# Variants of a minibinder against an SH3 domain-containing protein

The target is an SH3 domain-containing protein from Neoheterodontei, possibly a single domain of it.

Target sequence: MFYEVPPPAKPVDNDLPEKYIYTVMSTHTYKGEDDDELSFDAHEVIYVIYYDDPDEQDPGWLMGVRKLDGQKGVFPENFTRKV

Starting binder sequence: LSPLQRVQRSIRRMFRSLMMRIEDMPADAARRTAERNVQIIQRRTQRRMERAGLSEAEQAGALAELDRQKAALERHLDRIAAAQ

The predicted pose of the binder on its target:
Amino acid sequence: MFYEVPPPAKPVDNDLPEKYIYTVMSTHTYKGEDDDELSFDAHEVIYVIYYDDPDEQDPGWLMGVRKLDGQKGVFPENFTRKV
Amino acid sequence: LSPLQRVQRSIRRMFRSLMMRIEDMPADAARRTAERNVQIIQRRTQRRMERAGLSEAEQAGALAELDRQKAALERHLDRIAAAQ
Repeated sequence: MFYEVPPPAKPVDNDLPEKYIYTVMSTHTYKGEDDDELSFDAHEVIYVIYYDDPDEQDPGWLMGVRKLDGQKGVFPENFTRKV
Repeated sequence: LSPLQRVQRSIRRMFRSLMMRIEDMPADAARRTAERNVQIIQRRTQRRMERAGLSEAEQAGALAELDRQKAALERHLDRIAAAQ
């Protein structure tokens, strides 16, 4: 395609991960403790996704994918805000 | 992870989220919130052990983790009170 940039309205985010639910932005830096946890800096965009097994979700924790690099993991919702 | 390890991880996560939530509360509100939420965590832990079909020995391992986390929470509450 020779036209490299669509005329923008705000872009629809076509990179949304599978099982996407909504987007949050981090409010604080978080360093993951377990190997399935997502680490992030403040002011990062994270796409919240469904757990494969809803029974595995703990209160206060979300599953997500960092927009910056596609890393996946669980993280505390308190360090983020829905956007 | 084994079924026991998943229950233990869940216990740790529930307590870590609770400790994060109360960190900025006044000490009396933090203690009230902690006491209420420990009972909730205990009930959820019991249900998860039942759903996972844990043996009696495995249940003892999960309850030991619960006790460790309650002790960590108590230390966290002491730190909150000392900072105020």

All structures and binding effects described here are computed, and none is measured.

## The binder's first helix and its neighbours

Q: Met14, on the binder's first helix, rests against the target's loop residues Asp58 and Pro59. Is it true that Met14Asn leaves predicted binding unaffected?

A: No, predicted binding drops, and the starting design stays. Asn14 only grazes those residues. Binder Arg44 gains a salt bridge to target Asp58, while binder Arg48 loses its hydrogen bond to the backbone of target Gln57. A short polar amide probably covers the proline ring less well than methionine does.

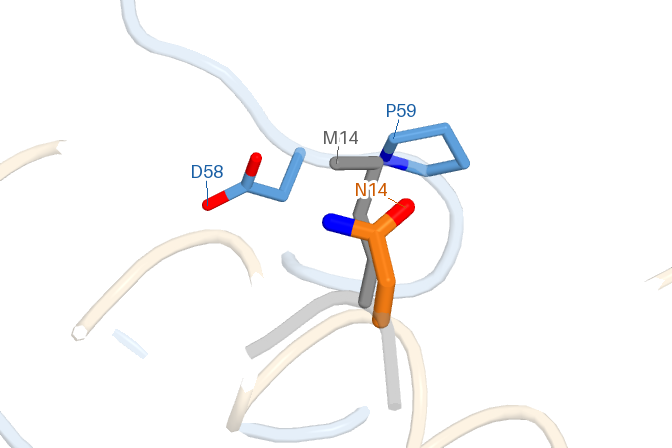
Met14Asn beside target Asp58 and Pro59, with the old side chain in gray, the new one in orange and target residues in blue. Only one of the repeated predictions is pictured each time, with dashes for its possible hydrogen bonds; the text goes by what most predictions agree on, which may be fewer bonds.

Q: On the same helix, Arg16 lies against target Glu33 and Trp61 and forms salt bridges with Glu33 and Glu37, while binder Met20 touches target Pro76 and Phe79. Do Arg16Asn and Met20Tyr together tighten or loosen the modelled complex?

A: They loosen the modelled complex and are dropped. The variant has no reliable placement on the target, so its contacts are unknown. Losing a positive charge beside the glutamates is a plausible cause, but the effects of the two mutations cannot be separated.

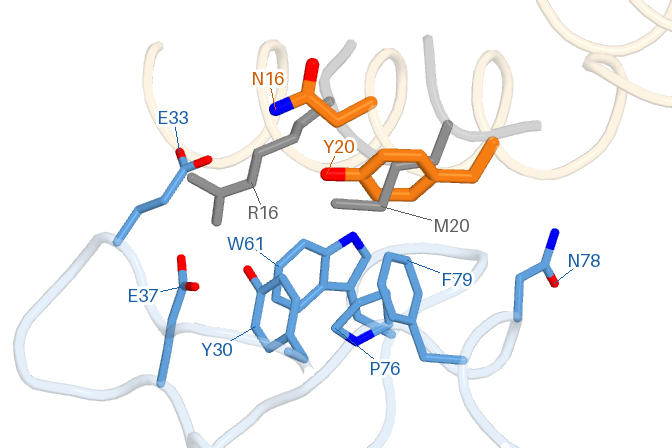
Arg16Asn and Met20Tyr among target Glu33, Glu37, Trp61, Pro76 and Phe79.

Q: Arg16His alone replaces the arginine that pairs with target Glu33 and Glu37 and leans on Trp61. Does it weaken the predicted interaction?

A: Yes, the predicted interaction weakens greatly, so Arg16 stays. The bound arrangement is uncertain. Histidine is shorter than arginine and mostly uncharged at neutral pH, so it probably lacks both the reach and the charge that this acidic loop favors.

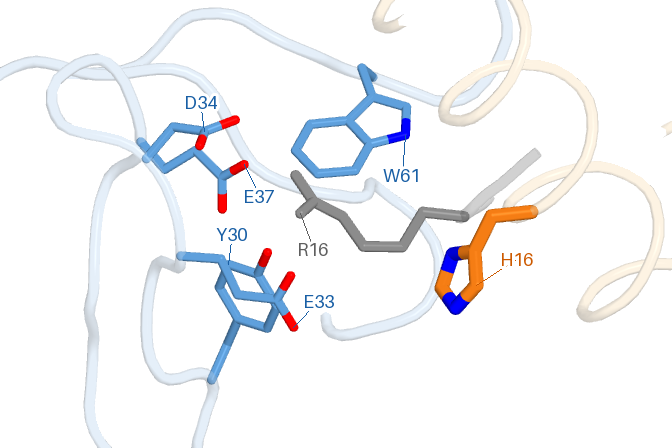
Arg16His with target Tyr30, Glu33, Asp34, Glu37 and Trp61.

Q: Binder Arg13, a helical turn from Arg16, forms salt bridges with target Asp34 and Asp36, and meets Trp61 through packing and a backbone hydrogen bond. Is Arg13Leu, combined with Arg16Lys beside target Glu33 and Glu37, bad news for predicted binding?

A: Yes, it is very bad news in the prediction, and neither mutation is kept. No dependable structure emerges. Leucine cannot pair with the aspartates, and lysine keeps the charge but lacks arginine's flat, hydrogen-bonding guanidinium group. Either change could contribute.

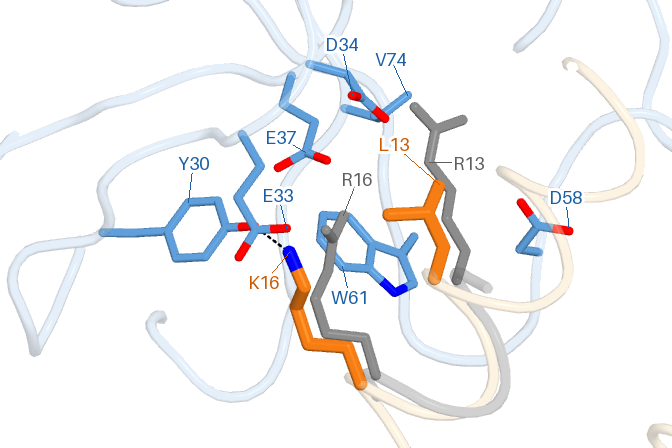
Arg13Leu and Arg16Lys near target Glu33, Asp34, Glu37 and Trp61.

Q: Arg48, on the binder's second helix, hydrogen-bonds to the backbone of target Asp55 and Gln57 and pairs with Asp58. A variant combines Arg48Lys with Arg16Ser, at the position facing target Glu33, Glu37 and Trp61. Is it expected to bind more weakly or more strongly than the best design so far?

A: More weakly, by the prediction, so it is set aside. Ser16 makes no lasting contact. Lys48 keeps the salt bridge to Asp58 without the backbone hydrogen bonds, and binder Arg51 settles against target Asp55. Both mutated sites give up interactions, and either loss could matter.

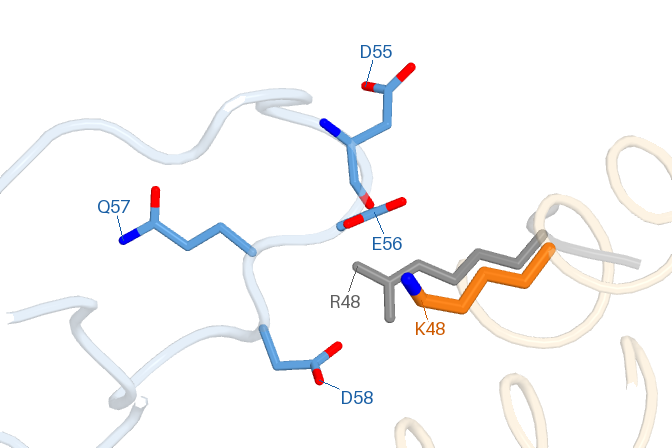
Arg48Lys beside target Asp55, Glu56, Gln57 and Asp58.

Q: Arg13His changes only the binder arginine that links target Asp34, Asp36 and Trp61. How does it change the computed interaction?

A: It weakens the computed interaction sharply, and Arg13 stays. The variant cannot be placed with confidence, but this single mutation shows that position 13 matters in its own right. A long, positive side chain is probably needed to reach the aspartates while lying against the tryptophan.

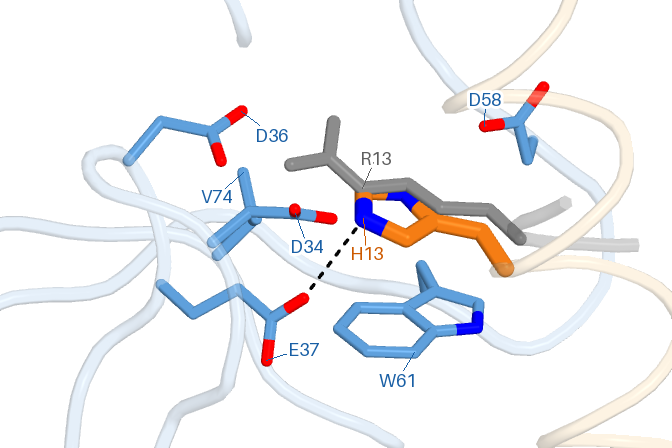
Arg13His with target Asp34, Asp36, Glu37 and Trp61.

Q: Arg16His and Arg48Lys alter the binder's contacts with the target's Glu33 loop and its Asp55 to Asp58 stretch, respectively. Is it true that the pair leaves predicted binding unaffected?

A: No, predicted binding drops, and the starting design remains the best so far. Loss of the charge at position 16 is again a likely cause. The drop is smaller than with Arg16His alone, and without a trustworthy structure that difference goes unexplained.

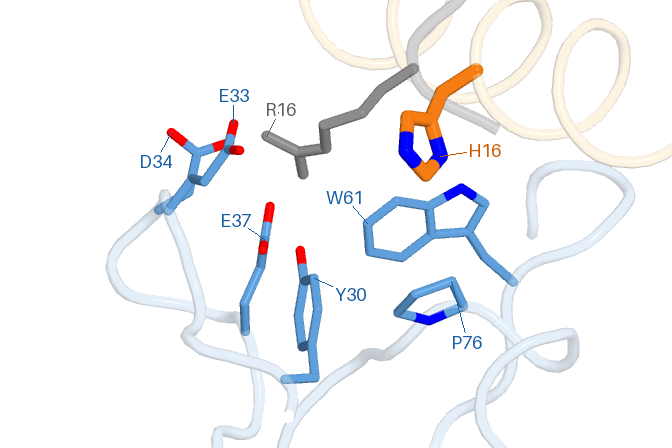
Arg16His near target Tyr30, Glu33, Glu37, Trp61 and Pro76.

Q: On the binder's first helix, Ser17 only brushes target Pro59, Gly60, Trp61 and Asn78, and binder Arg21 scarcely reaches Asn78. Do Ser17Ala and Arg21Lys tighten or loosen the modelled complex?

A: They tighten the modelled complex, and both are carried forward in the new best design so far. Ala17 sits against target Gly60, while Lys21 remains at the edge of Asn78. Alanine favors a helix, and its methyl group can approach glycine without burying a hydroxyl. That may explain the gain, although neither mutation is tested alone.

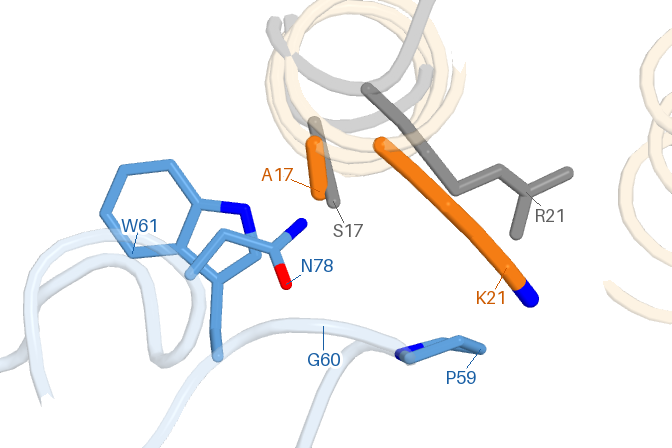
Ser17Ala and Arg21Lys with target Pro59, Gly60, Trp61 and Asn78.

## Across the target's acidic patches

Q: On the second helix, binder Arg47 makes only faint contact with target Asp55, while binder Arg48 holds the backbone of Asp55 and Gln57 and the side chain of Asp58. Is a variant with Arg47Gln and Arg48Lys predicted to bind more weakly or more strongly than the best design so far?

A: Probably neither: predicted binding is roughly equal, and the mutations are not adopted. Gln47 has no stable contact, Lys48 retains the salt bridge to Asp58, and binder Met20 gains contact with target Tyr30. The backbone bonds of Arg48 appear dispensable, which suggests that position 16 accounts for the earlier losses in variants containing Arg48Lys.

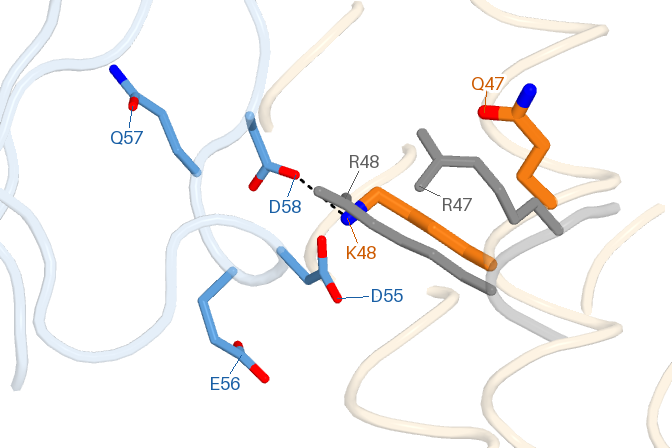
Arg47Gln and Arg48Lys beside target Asp55, Glu56, Gln57 and Asp58.

Q: Ser10, on the binder's first helix, hydrogen-bonds to target Asp58. Arg51, on its second, lies against target Asp55 and forms a salt bridge with it. How do Ser10Arg and Arg51Val change the predicted interaction?

A: They weaken it greatly in the model and are discarded. Arg10 forms salt bridges with target Glu56 and Asp58, and also presses against Glu56 and bonds to its backbone. Binder Arg9 gains a salt bridge to target Asp35. However, Val51 has no lasting contact, and binder Arg48 lets go of the target's Gln57 backbone. The new charge pairs may not repay the loss at Asp55, or arginine may fit poorly in a serine's space.

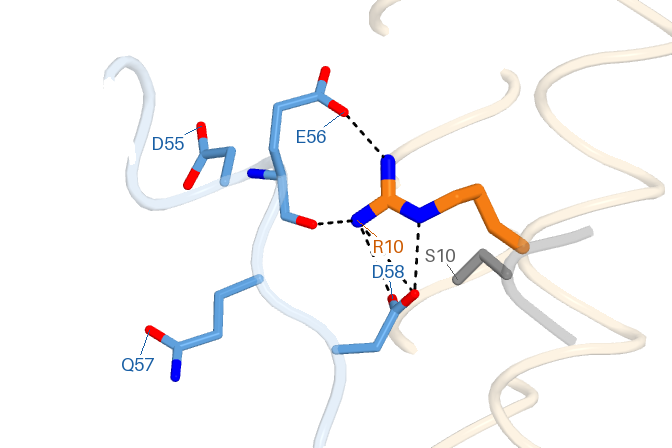
Ser10Arg with target Asp55, Glu56, Gln57 and Asp58.

Q: In the best design so far, first-helix Arg9 pairs with target Asp36, and binder Arg13 engages target Asp34, Asp36, Glu37 and Trp61. Are Arg9Glu and Arg13His bad news for predicted binding?

A: Yes, predicted binding falls steeply, and both arginines stay. The model offers no reliable contacts. Glu9 would bring negative charge toward an acidic loop, but Arg13His already causes a large predicted loss alone, so any added cost is unknown.

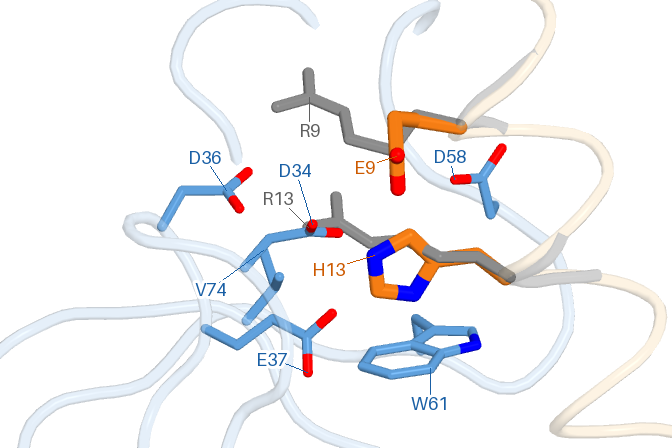
Arg9Glu and Arg13His, with the variant laid onto the earlier design's pose, near target Asp34, Asp36, Glu37 and Trp61.

Q: Binder Arg16 still contacts target Glu33, Glu37 and Trp61, and binder Lys21 just skims target Asn78. Is a variant with Arg16Tyr and Lys21Gln expected to bind more weakly or more strongly than the best design so far?

A: More weakly, according to the model, and it is not kept. Tyr16 lies against target Pro76 and Phe79 instead, and Gln21 remains marginal at Asn78. Binder Arg13 adds contact with target Asp58, as does binder Met20 with Asn78. The extra packing apparently cannot replace the salt bridges to the glutamates.

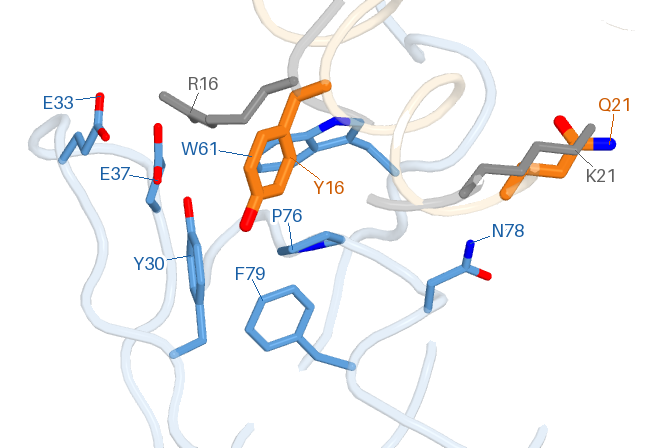
Arg16Tyr and Lys21Gln among target Glu33, Glu37, Trp61, Pro76, Asn78 and Phe79.

## The target's loop around Pro59

Q: Binder Arg48 hydrogen-bonds to the backbone of target Asp55 and Gln57 and forms a salt bridge with Asp58. Is it true that Arg48Tyr leaves predicted binding unaffected?

A: No, predicted binding rises, and Tyr48 joins the best design so far. It hydrogen-bonds to the Gln57 backbone and to Asp58. Binder Ala17, Met20 and Lys21 gain contact with target Trp61, Tyr30 and Asn78, respectively, while binder Met14 leaves Asp58. Positive charge seems unnecessary here, and the stiffer tyrosine may supply hydrogen bonds while letting the first helix seat better.

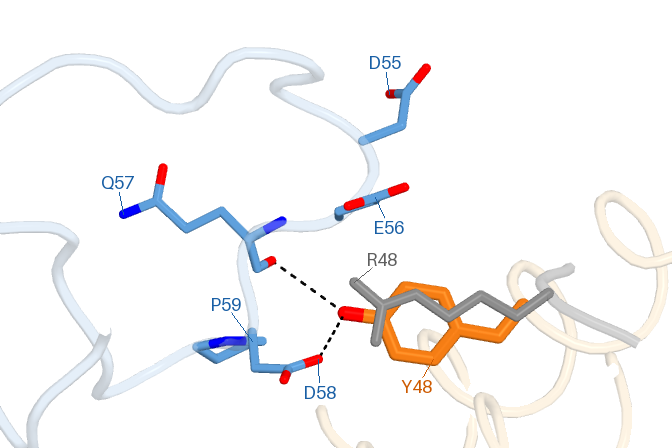
Arg48Tyr beside target Asp55, Gln57, Asp58 and Pro59.

Q: Binder Met14 now rests on target Pro59. Does Met14Asp tighten or loosen the modelled complex?

A: It loosens the modelled complex severely, so Met14 stays. No bound structure is predicted with confidence. Aspartate probably removes nonpolar cover from the proline and also places a negative charge near target Asp58, which would fit a larger loss than that seen with neutral asparagine.

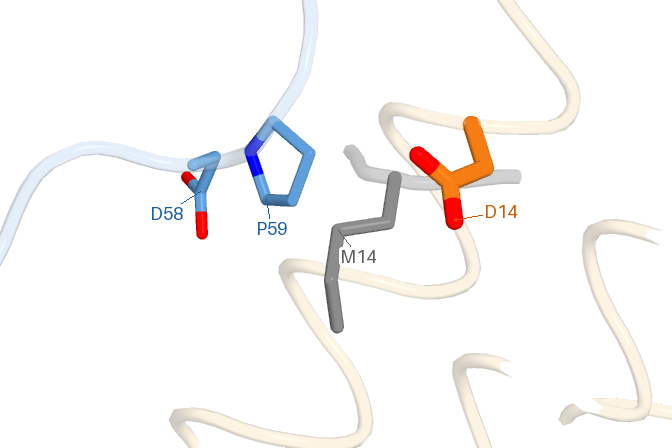
Met14Asp with target Asp58 and Pro59.

## Around Trp61 and the neighbouring aromatic surface

Q: Binder Arg13 meets target Asp34, Asp36, Glu37 and Trp61, while binder Met20 touches target Tyr30, Pro76 and Phe79. Do Arg13Trp and Met20Tyr weaken the predicted interaction?

A: Yes, the predicted interaction is far weaker, and neither is retained. The variant's placement is too uncertain to read contacts from. As in every other replacement of Arg13, the charge facing the acidic loop disappears, which is a likely cause. Tyr20 cannot be judged separately, since both variants containing it also lose an interface arginine.

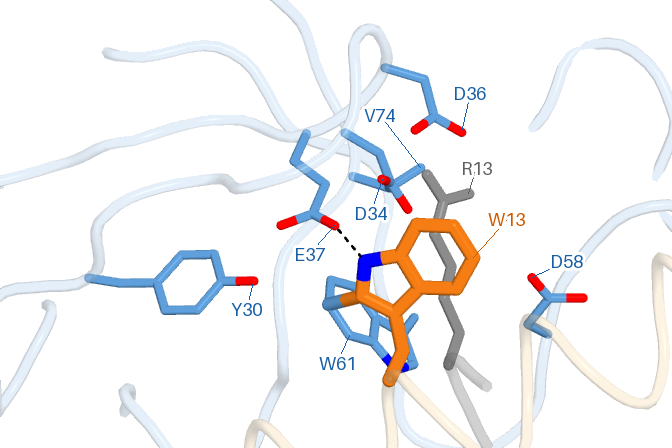
Arg13Trp among target Tyr30, Asp34, Asp36, Glu37 and Trp61.

Q: Binder Met14 covers target Pro59, and binder Arg47 hardly reaches target Asp55. Are Met14Phe and Arg47Asn bad news for computed binding?

A: Yes, computed binding suffers badly, and the pair is dropped. Phe14 only grazes target Pro59 and Trp61, and Asn47 holds no contact. Binder Ala17 loses target Gly60 and Trp61, and binder Met20 loses target Tyr30, although binder Arg6 and Arg13 gain salt bridges to target Glu56 and Asp58, respectively. The rigid ring may displace the first helix where flexible methionine fits, but Arg47Asn could also contribute.

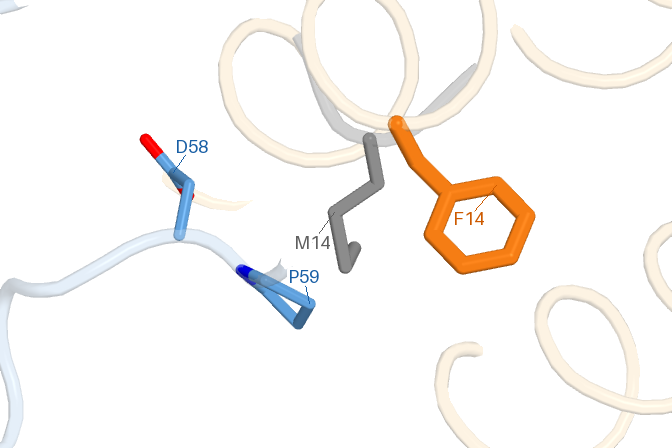
Met14Phe beside target Asp58 and Pro59.

Q: Arg16Glu replaces the binder side chain that lies on target Trp61 and pairs with Glu33 and Glu37. Is this variant predicted to bind more weakly or more strongly than the best design so far?

A: Far more weakly, in the prediction, so Arg16 stays. Glu16 sits close to the similarly charged Glu33, and binder Ala17, Met20 and Lys21 lose their respective contacts with target Trp61, Tyr30 and Asn78. Repulsion in place of attraction probably pushes this part of the helix away.

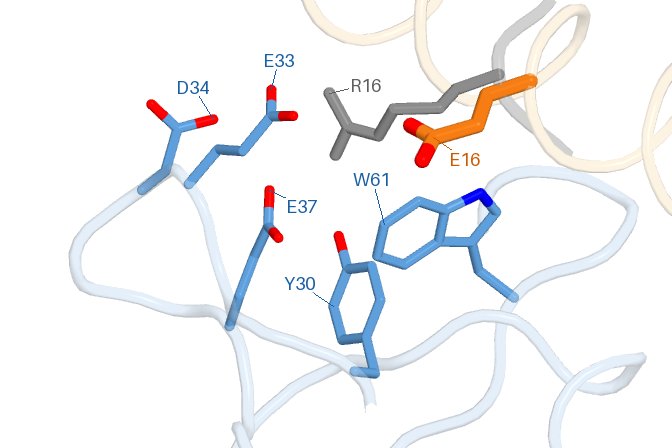
Arg16Glu with target Tyr30, Glu33, Asp34, Glu37 and Trp61.

Q: Binder Met20 touches target Tyr30, Pro76 and Phe79. Arg44, on the binder's second helix, lies against target Pro59 and hydrogen-bonds to the Gln57 backbone. How do Met20Phe and Arg44Val change the predicted interaction?

A: They strengthen the predicted interaction, and both are kept. Phe20 nestles against target His28, Asn78 and Phe79, and Val44 keeps the Pro59 contact without the hydrogen bond. Binder Arg16 gains a hydrogen bond to target Tyr30, while binder Ala17 loses contact with Trp61. Phenylalanine plausibly suits the aromatic patch and valine the proline ring, but neither can take the credit alone.

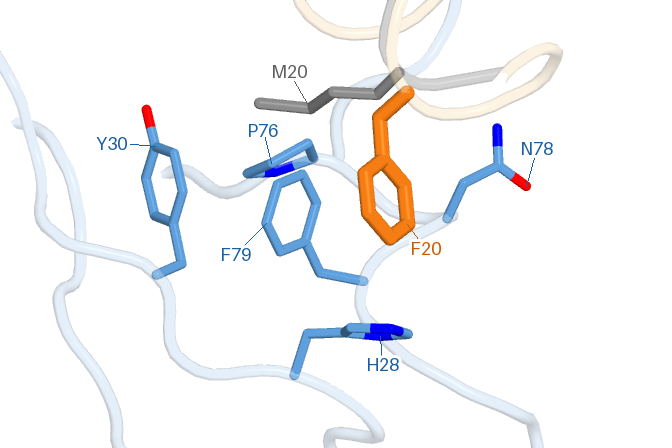
Met20Phe among target His28, Tyr30, Pro76, Asn78 and Phe79.

## The whole interface

The best design overall carries Ser17Ala, Met20Phe, Arg21Lys, Arg44Val and Arg48Tyr. It is predicted to bind far better than the starting design, with a confidently modelled interface.

Final binder sequence: LSPLQRVQRSIRRMFRALMFKIEDMPADAARRTAERNVQIIQRVTQRYMERAGLSEAEQAGALAELDRQKAALERHLDRIAAAQ

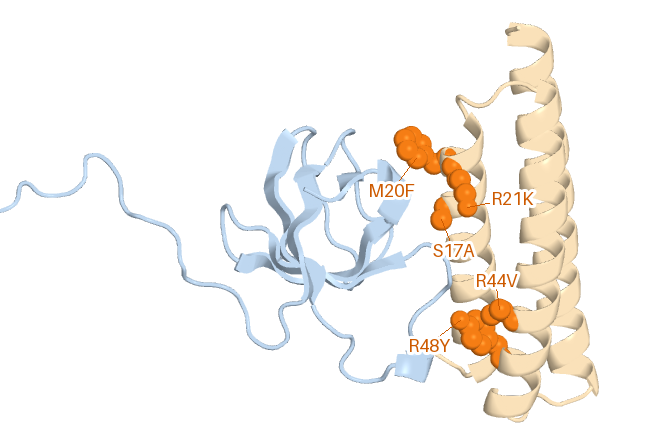
The whole final complex, with the target in pale blue, the binder in pale orange and side chains that differ from the start as orange spheres.

The predictions favor arginine at binder positions 13 and 16, where long, positive side chains reach the target's Glu33, Asp34, Asp36 and Glu37 while lying against Trp61. Around them, they favor nonpolar side chains of matching shape: flexible Met14 on target Pro59 and, on the evidence of paired mutations, small Ala17 on target Gly60, aromatic Phe20 by target His28 and Phe79, and compact Val44 on Pro59.

Along the target's Asp55 to Asp58 stretch, the favored design uses hydrogen bonds from Ser10, Tyr48 and Arg51, with tyrosine preferred to arginine at position 48. The predictions argue against replacing Arg13 or Arg16, placing acidic residues at binder positions 14 or 16, or giving position 14 a short polar side chain or, probably, a bulky ring. They also disfavor Ser10Arg together with Arg51Val, so even on this acidic target, new salt bridges do not guarantee better predicted binding.